Interviewer: The target is a bacterial DUF1436 family protein, with this sequence: MYNDKDLVQLYFRKDRDILIIGSRTWDGPYKTCGFPTIVPYTTSNEILGKLIVDHFSRVDSFTSKDENANFFKELKGMSSWRKFAQAVGLICVWKTHHEYEMIYNVRNSDNSFSPDGKHCSHLSICSSEELIGAKAKELMGLQQEDTKSM

The starting design is a 78-residue minibinder: MDEERLRSILEAYSSKLKVLSVIQISEDRYEVTVEYDGEERKATASAVKIGDRYNITLNIQSPDDNDLHVQWFIFVKE

In silico complex, binder last:
Amino acid sequence: MYNDKDLVQLYFRKDRDILIIGSRTWDGPYKTCGFPTIVPYTTSNEILGKLIVDHFSRVDSFTSKDENANFFKELKGMSSWRKFAQAVGLICVWKTHHEYEMIYNVRNSDNSFSPDGKHCSHLSICSSEELIGAKAKELMGLQQEDTKSM
Amino acid sequence: MDEERLRSILEAYSSKLKVLSVIQISEDRYEVTVEYDGEERKATASAVKIGDRYNITLNIQSPDDNDLHVQWFIFVKE
């Protein structure tokens, strides 16, 4: 089976906020489900880790009626996916029985995301919430600041 | 990744997905046309090597939105 992992997505804006949303697949693509949690970017590592774990705890309860493709509109001013995608970075947090695997993603020119192939972290499933949050924030720190000269 | 291998992986993963075309546009990226749940959709895919695995994504365009943000992930041994 190719899809034996649970997924929580972390969309972040450096020095602004972090949006946390669970995802589930039944047949085909993972789909964002339920309501996102939005916190300041400066949220402590322990609180961020707890929120990630809490979102994983909800995944098994989702049904196809819980799909929420418009989750990003909970951020003020985000009227379209394009606006959202151009403003955020993405960390995909994958969970199995044995580990969390956090994969840093890059935005593509079509406003989709894919792994950068270079940056990920692996944590024991027994890792503390503080360590989980710390590793997520470490990966978020890889984001290069956007400037007009880019 | 070979385009026919990518097609095979994607179609093995979902009974609702049929890959109509795959065109590689860069080292890791593909333009894909699919029939998903009985409807033809535009999509993009990636196949990125992470260690001894590929992480494969598929982003299918929604007919009701002008953007797509649904991701499909597969880990396949090299």
């Amino acid at each position: 089976m190719y899809n034996d992992k649970d997924l929580v997505q972390l969309y972040f804006r450096k020095d602004r906020d972090i949006l946390i949303i669970g995802s589930r697949t039944w047949d085909g693509p993972y789909k964002t489900c339920g309501f996102p949690t939005i916190v300041p970017y400066t949220t402590s590592n322990e609180i961020l880790g707890k929120l990630i774990v809490d979102h994983f705890s909800r995944v098994d309860s989702f049904t196809s009626k819980d799909e929420n493709a418009n989750f990003f509109k909970e951020l003020k001013g985000m009227s379209s996916w394009r606006k959202f995608a151009q403003a955020v970075g993405l960390i995909c947090v994958w969970k199995t029985h044995h580990e969390y695997e956090m994969i840093y993603n890059v935005r593509n020119s079509d406003n989709s995301f894919s792994p950068d192939g270079k940056h990920c972290s692996h944590l024991s499933i027994c890792s503390s919430e503080e360590l989980i949050g710390a590793k997520a924030k470490e990966l978020m720190g890889l984001q290069q600041e956007d400037t007009k000269s880019m | 990744m070979d385009e026919e291998r990518l097609r095979s992986i994607l179609e093995a993963y979902s009974s609702k997905l049929k890959v109509l075309s795959v065109i590689q546009i860069s080292e890791d990226r593909y333009e894909v046309t699919v029939e998903y749940d009985g409807e033809e959709r535009k999509a993009t895919a990636s196949a990125v090597k992470i260690g001894d695995r590929y992480n494969i994504t598929l982003n299918i365009q929604s007919p009701d939105d002008n953007d797509l943000h649904v991701q499909w992930f597969i880990f396949v041994k090299e």

Designer: Every structure and binding effect here is computed rather than measured.

Interviewer: The first step is R53→Q, in the binder's fourth strand. Is that an improvement or a regression?

Designer: Neither; it is predicted to perform on par, so the starting sequence remains the working design. R53 forms a salt bridge with target E101 but sits near the like-charged target K5. Glutamine gives up both interactions and hydrogen-bonds to K5, so the gains and losses may cancel.

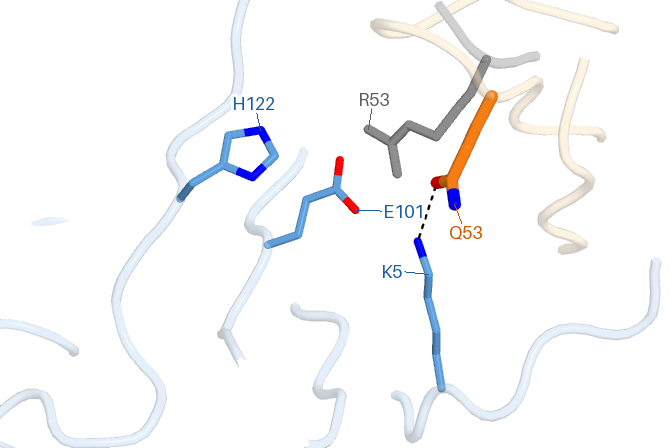
R53→Q beside target K5 and E101, with the old side chain gray, the new one orange and target residues blue. In every panel, a dashed line is a polar contact in that particular model; only those that persist from model to model count as bonds in the text.

Interviewer: Is it a worse binder after K16→E, in a loop, together with N55→R, in strand four?

Designer: Yes, it is predicted to bind worse, and both are dropped. K16 grazes target D27, and N55 rests against target P115. The variant has no reliable modelled pose. Glutamate could repel D27, or arginine could crowd P115, but the effects can't be separated.

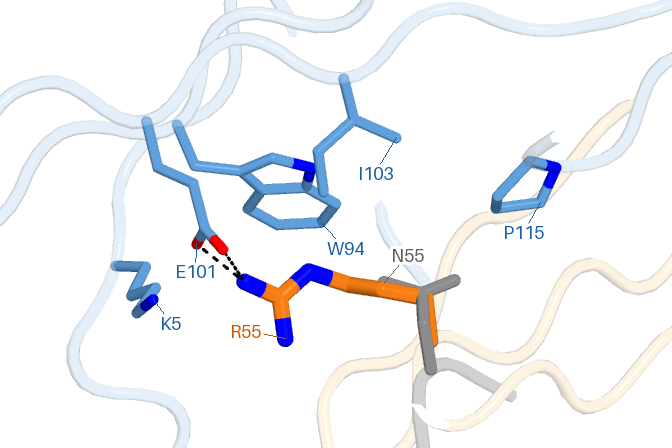
N55→R with target K5, E101, I103 and P115.

Interviewer: Is binding gained or reduced with V76→H, in strand five?

Designer: Neither; predicted binding is essentially unchanged, and valine stays. V76 lies against target Y2, whereas histidine finds no lasting partner. Binder I74 loses Y2 too, which suggests that this end of the target contributes little.

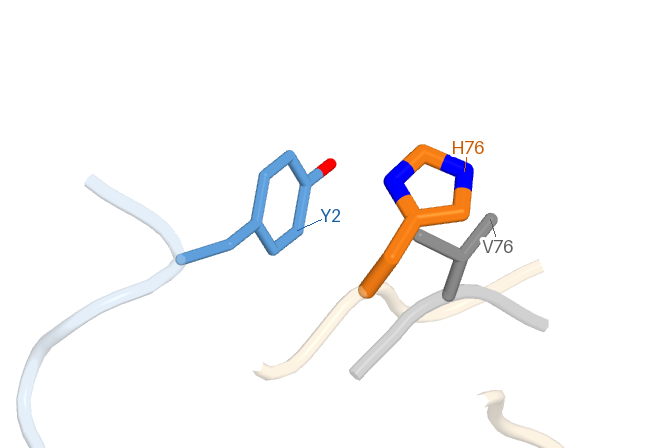
V76→H near target Y2.

Interviewer: Does Y36→L, in strand two, damage binding?

Designer: It doesn't; computed binding is stable, and the working design stands. Tyrosine only brushes target P29 and K31, and the smaller leucine makes no consistent contact. There seems to be little to lose here.

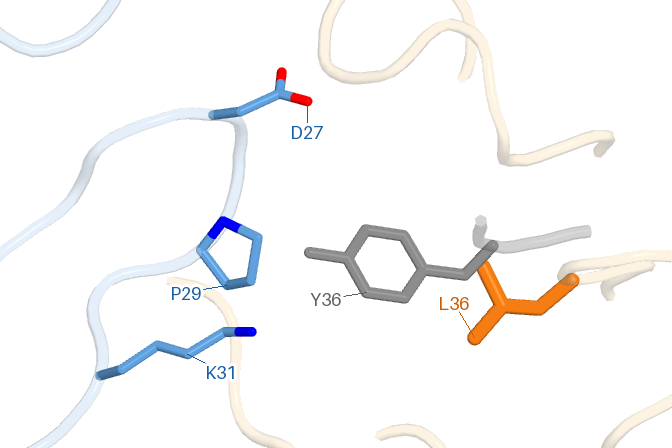
Y36→L near target P29 and K31.

Interviewer: Does Q71→I, in strand five, favour or disfavour binding?

Designer: It strongly favours predicted binding and becomes the working design. Glutamine hydrogen-bonds to the backbone of target F113. With isoleucine, the binder's own backbone bonds to that of target Y30 instead. Binder N66 also gains a backbone bond with target W81, binder L68 meets target F71, and binder F73 meets Y30, while some contacts with target Y2, I103 and P115 disappear. Isoleucine is hydrophobic and suits strands, so it may help this segment settle against the target.

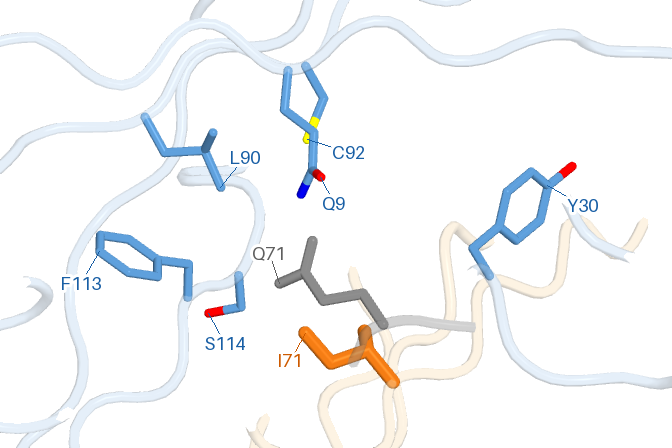
Q71→I with target Q9, Y30, C92 and F113.

Interviewer: How does L68→G, in the loop before strand five, compare with that design?

Designer: It is a large predicted regression, so leucine stays. L68 nestles against target A69, F71 and W81. Glycine makes a backbone bond with A69 but has no side chain to fill the space. The backbone bonds from binder N66 to W81 and from binder I71 to target Y30 also vanish. Leucine probably anchors the loop, while glycine lets it flex.

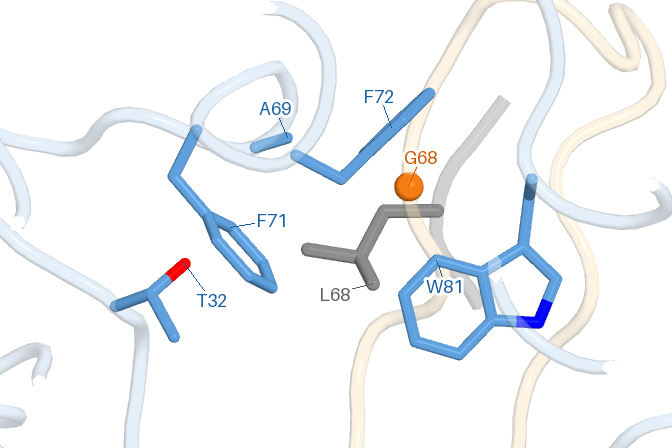
L68→G with target A69, F71 and W81.

Interviewer: Does R53→A make it a worse binder?

Designer: Yes, much worse in the prediction, and arginine is retained. Alanine loses the salt bridge to target E101 and holds no contact of its own. The backbone bonds to target Y30 and W81 go as well. Since glutamine is tolerated in the starting design, what matters may be a polar side chain long enough to reach the target, though the two comparisons have different backgrounds.

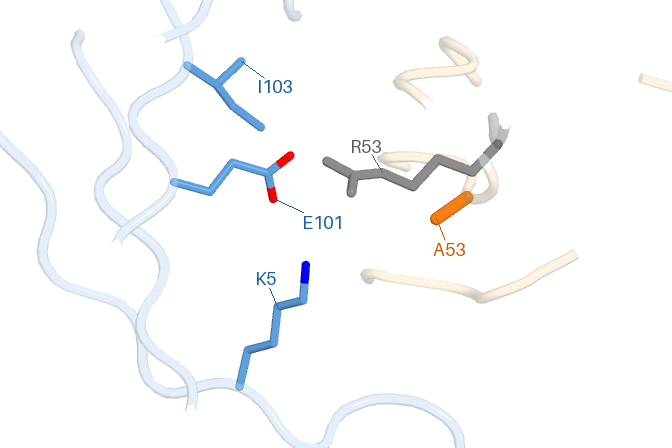
R53→A with target K5 and E101.

Interviewer: Take V48→K in strand three with F75→Y in strand five. Is binding gained or reduced?

Designer: Sharply reduced, by prediction, and neither is kept. V48 sits against target P115, and F75 against target Y2, K5 and W94. Both substitutions add polarity where hydrophobic side chains meet the target, which could be costly. With no trustworthy pose for the variant, neither can be singled out.

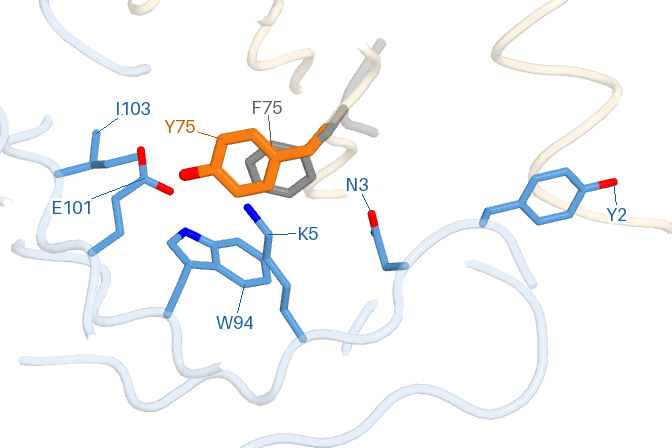
F75→Y with target Y2, K5 and W94.

Interviewer: Does W72→F, also in strand five, harm binding?

Designer: It doesn't; predicted binding improves, and this becomes the working design. Phenylalanine covers target G28 and P29 just as tryptophan does, and binder Y13, in the helix, now reaches G28. The smaller ring may fit this loop more comfortably, but such similar contacts don't fully explain the gain.

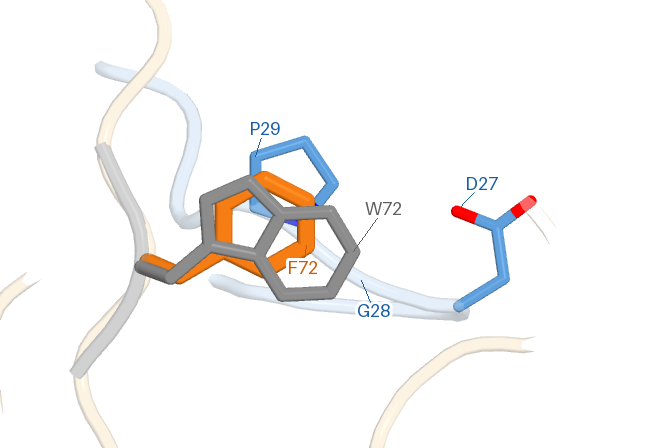
W72→F against target G28 and P29.

Interviewer: Do the loop substitutions G51→E and L68→E together favour or disfavour binding?

Designer: They disfavour it in the prediction, so both are set aside. G51 has no regular partner; glutamate there touches and hydrogen-bonds to target H122 but approaches the like-charged target E101. At binder position 68, glutamate keeps target W81 and loses target A69 and F71. Charge repulsion or poorer hydrophobic packing could be responsible, and the latter would agree with L68→G.

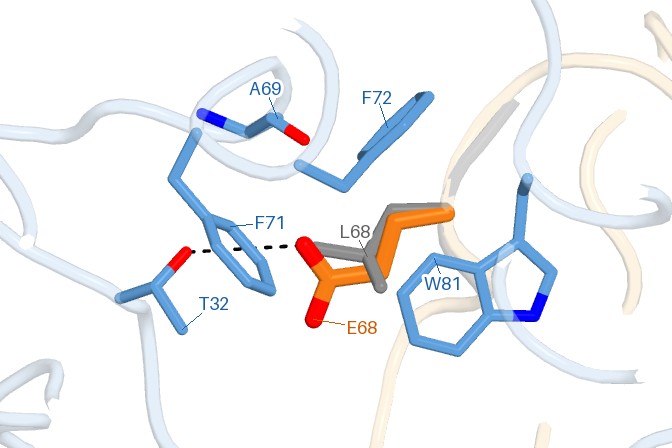
L68→E with target A69, F71 and W81.

Interviewer: Is K49→P in strand three, combined with F73→Y in strand five, an improvement or a regression?

Designer: A predicted improvement, and both enter the working design. Proline, like lysine, only skims target G117. Tyrosine preserves the ring's contacts with target L7, Y30 and W94, and adds a hydrogen bond to target Q9. Elsewhere, binder Q61 bonds to target D110, and the backbones of binder D64 and D65 bond to target R82. The new hydroxyl is an appealing explanation, but proline could also contribute by stiffening the binder.

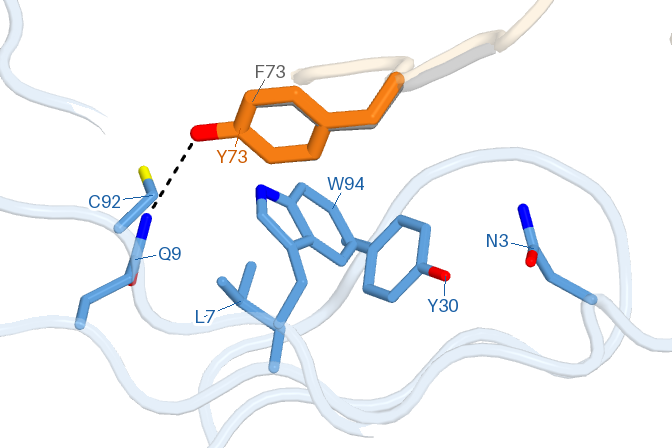
F73→Y with target L7, Q9, Y30 and W94.

Interviewer: Is the binder any worse after I50→L, in strand three?

Designer: No, it is expected to bind about the same, and isoleucine stays. I50 contacts target I103 and P115. Leucine keeps I103 and exchanges P115 for target G117 and C120. This patch apparently accepts either hydrophobic shape.

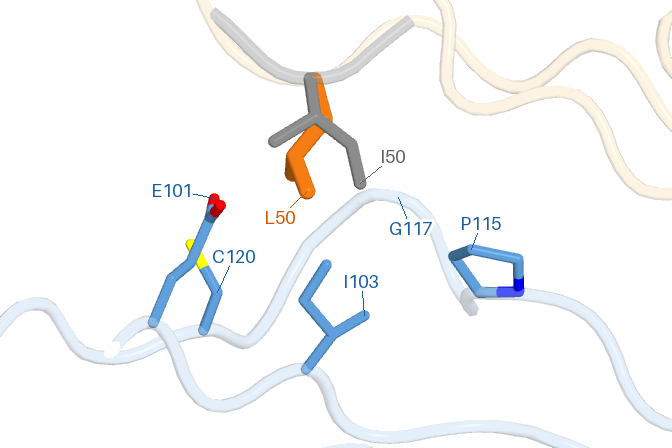
I50→L with target I103, P115, G117 and C120.

Interviewer: Does binding rise or fall with F72→L and F75→L, both in strand five?

Designer: Predicted binding falls steeply, so both phenylalanines remain. L72 keeps target P29 but loses G28, while L75 keeps target K5 but loses W94. The bonds from binder Q61, D64 and D65 to target D110 and R82 also disappear. Leucine is still hydrophobic, so the broad, flat rings seem to matter, at one position or both.

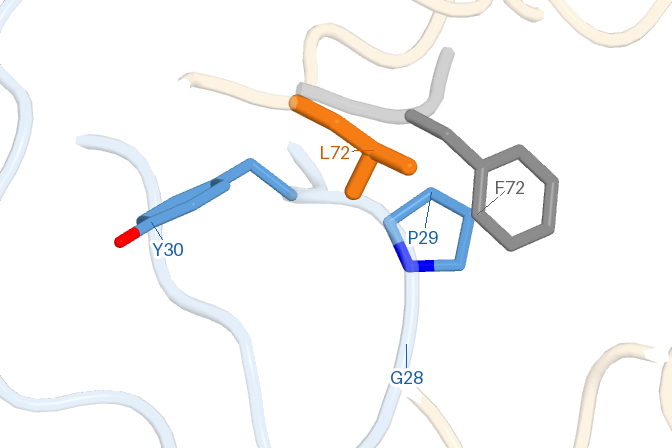
F72→L beside target G28 and P29.

Interviewer: Does pairing V48→H in strand three with the loop substitution D65→S damage binding?

Designer: It does; predicted binding suffers, and the pair is discarded. Histidine keeps valine's contact with target P115 and adds a hydrogen bond to the backbone of target G117. Serine hydrogen-bonds to target R82 but lacks aspartate's packing and backbone bond there, as well as its bond to target N111. Binder R29 gains hydrogen bonds but loses its salt bridge to target D110. The new bonds apparently don't repay the losses, whichever substitution is responsible.

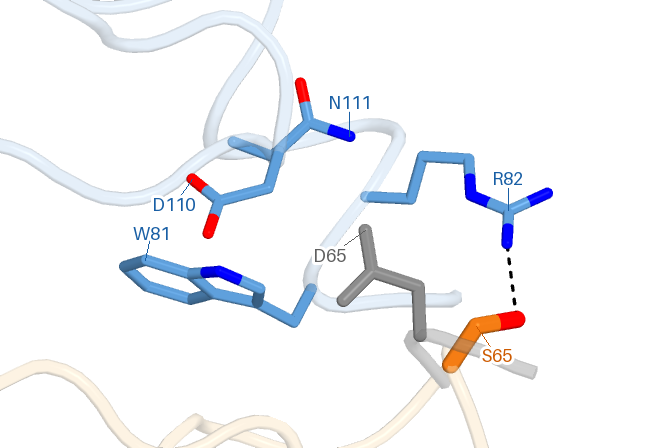
D65→S with target R82 and N111.

Interviewer: What about H69→S in the loop and F72→K in strand five: do they favour or disfavour binding?

Designer: They strongly disfavour predicted binding, and the working design is unchanged. H69 rests against target W81 and S112, while serine keeps neither. K72 leaves phenylalanine's site on target G28 and P29 and appears beside target C92 and W94, implying a shifted pose. Binder D64 and D65 also lose target R82. Either ring may help hold the original arrangement.

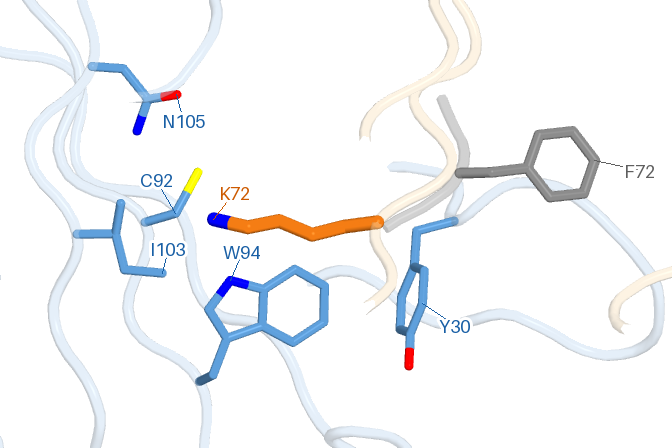
F72→K near target C92 and W94, with the old binder laid onto the new pose.

Interviewer: Is I71→M, in strand five, an improvement or a regression?

Designer: Neither; the prediction puts it on par, so isoleucine stays. Methionine preserves the backbone bond with target Y30 and adds contact with target W81. Since it matches isoleucine, hydrophobic character seems more important here than isoleucine's particular branched shape.

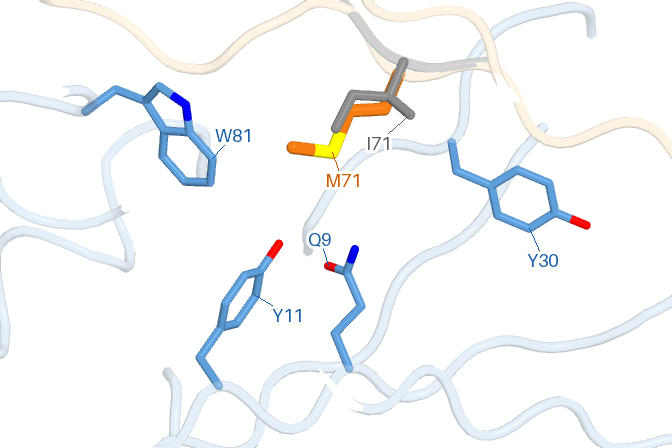
I71→M with target Y30 and W81.

Interviewer: Which design comes out best overall?

Designer: The one carrying Q71→I, W72→F, K49→P and F73→Y. It has a confidently modelled interface and is predicted to bind far better than the start: MDEERLRSILEAYSSKLKVLSVIQISEDRYEVTVEYDGEERKATASAVPIGDRYNITLNIQSPDDNDLHVIFYIFVKE

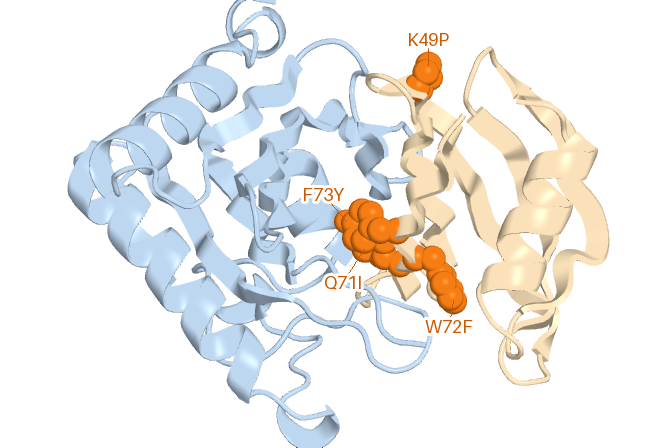
The final complex, with the target pale blue, the binder pale orange and side chains that differ from the start as orange spheres.

Interviewer: What does this target want from a binder?

Designer: The predictions favour an interface built around strand five and the loop before it. Binder position 71 prefers isoleucine or methionine, with its backbone bonded to target Y30. Phenylalanine suits position 72, over target G28 and P29, and leucine suits position 68, against target A69, F71 and W81. Position 53 appears to need a long polar side chain near target K5 and E101, and position 50 takes isoleucine or leucine against target I103.

Paired substitutions give less certain support for tyrosine at binder position 73, reaching target Q9, and phenylalanine at 75, against target W94. The same caution applies to keeping binder V48, P49, D65 and H69. Binder positions 36 and 76 seem to contribute little in the starting design.

The predictions argue against cutting binder L68 or R53 down to tiny residues, swapping the interface rings for nonaromatic side chains, and putting charges on hydrophobic contacts. An extra hydrogen bond is no guarantee of progress when existing packing is lost with it.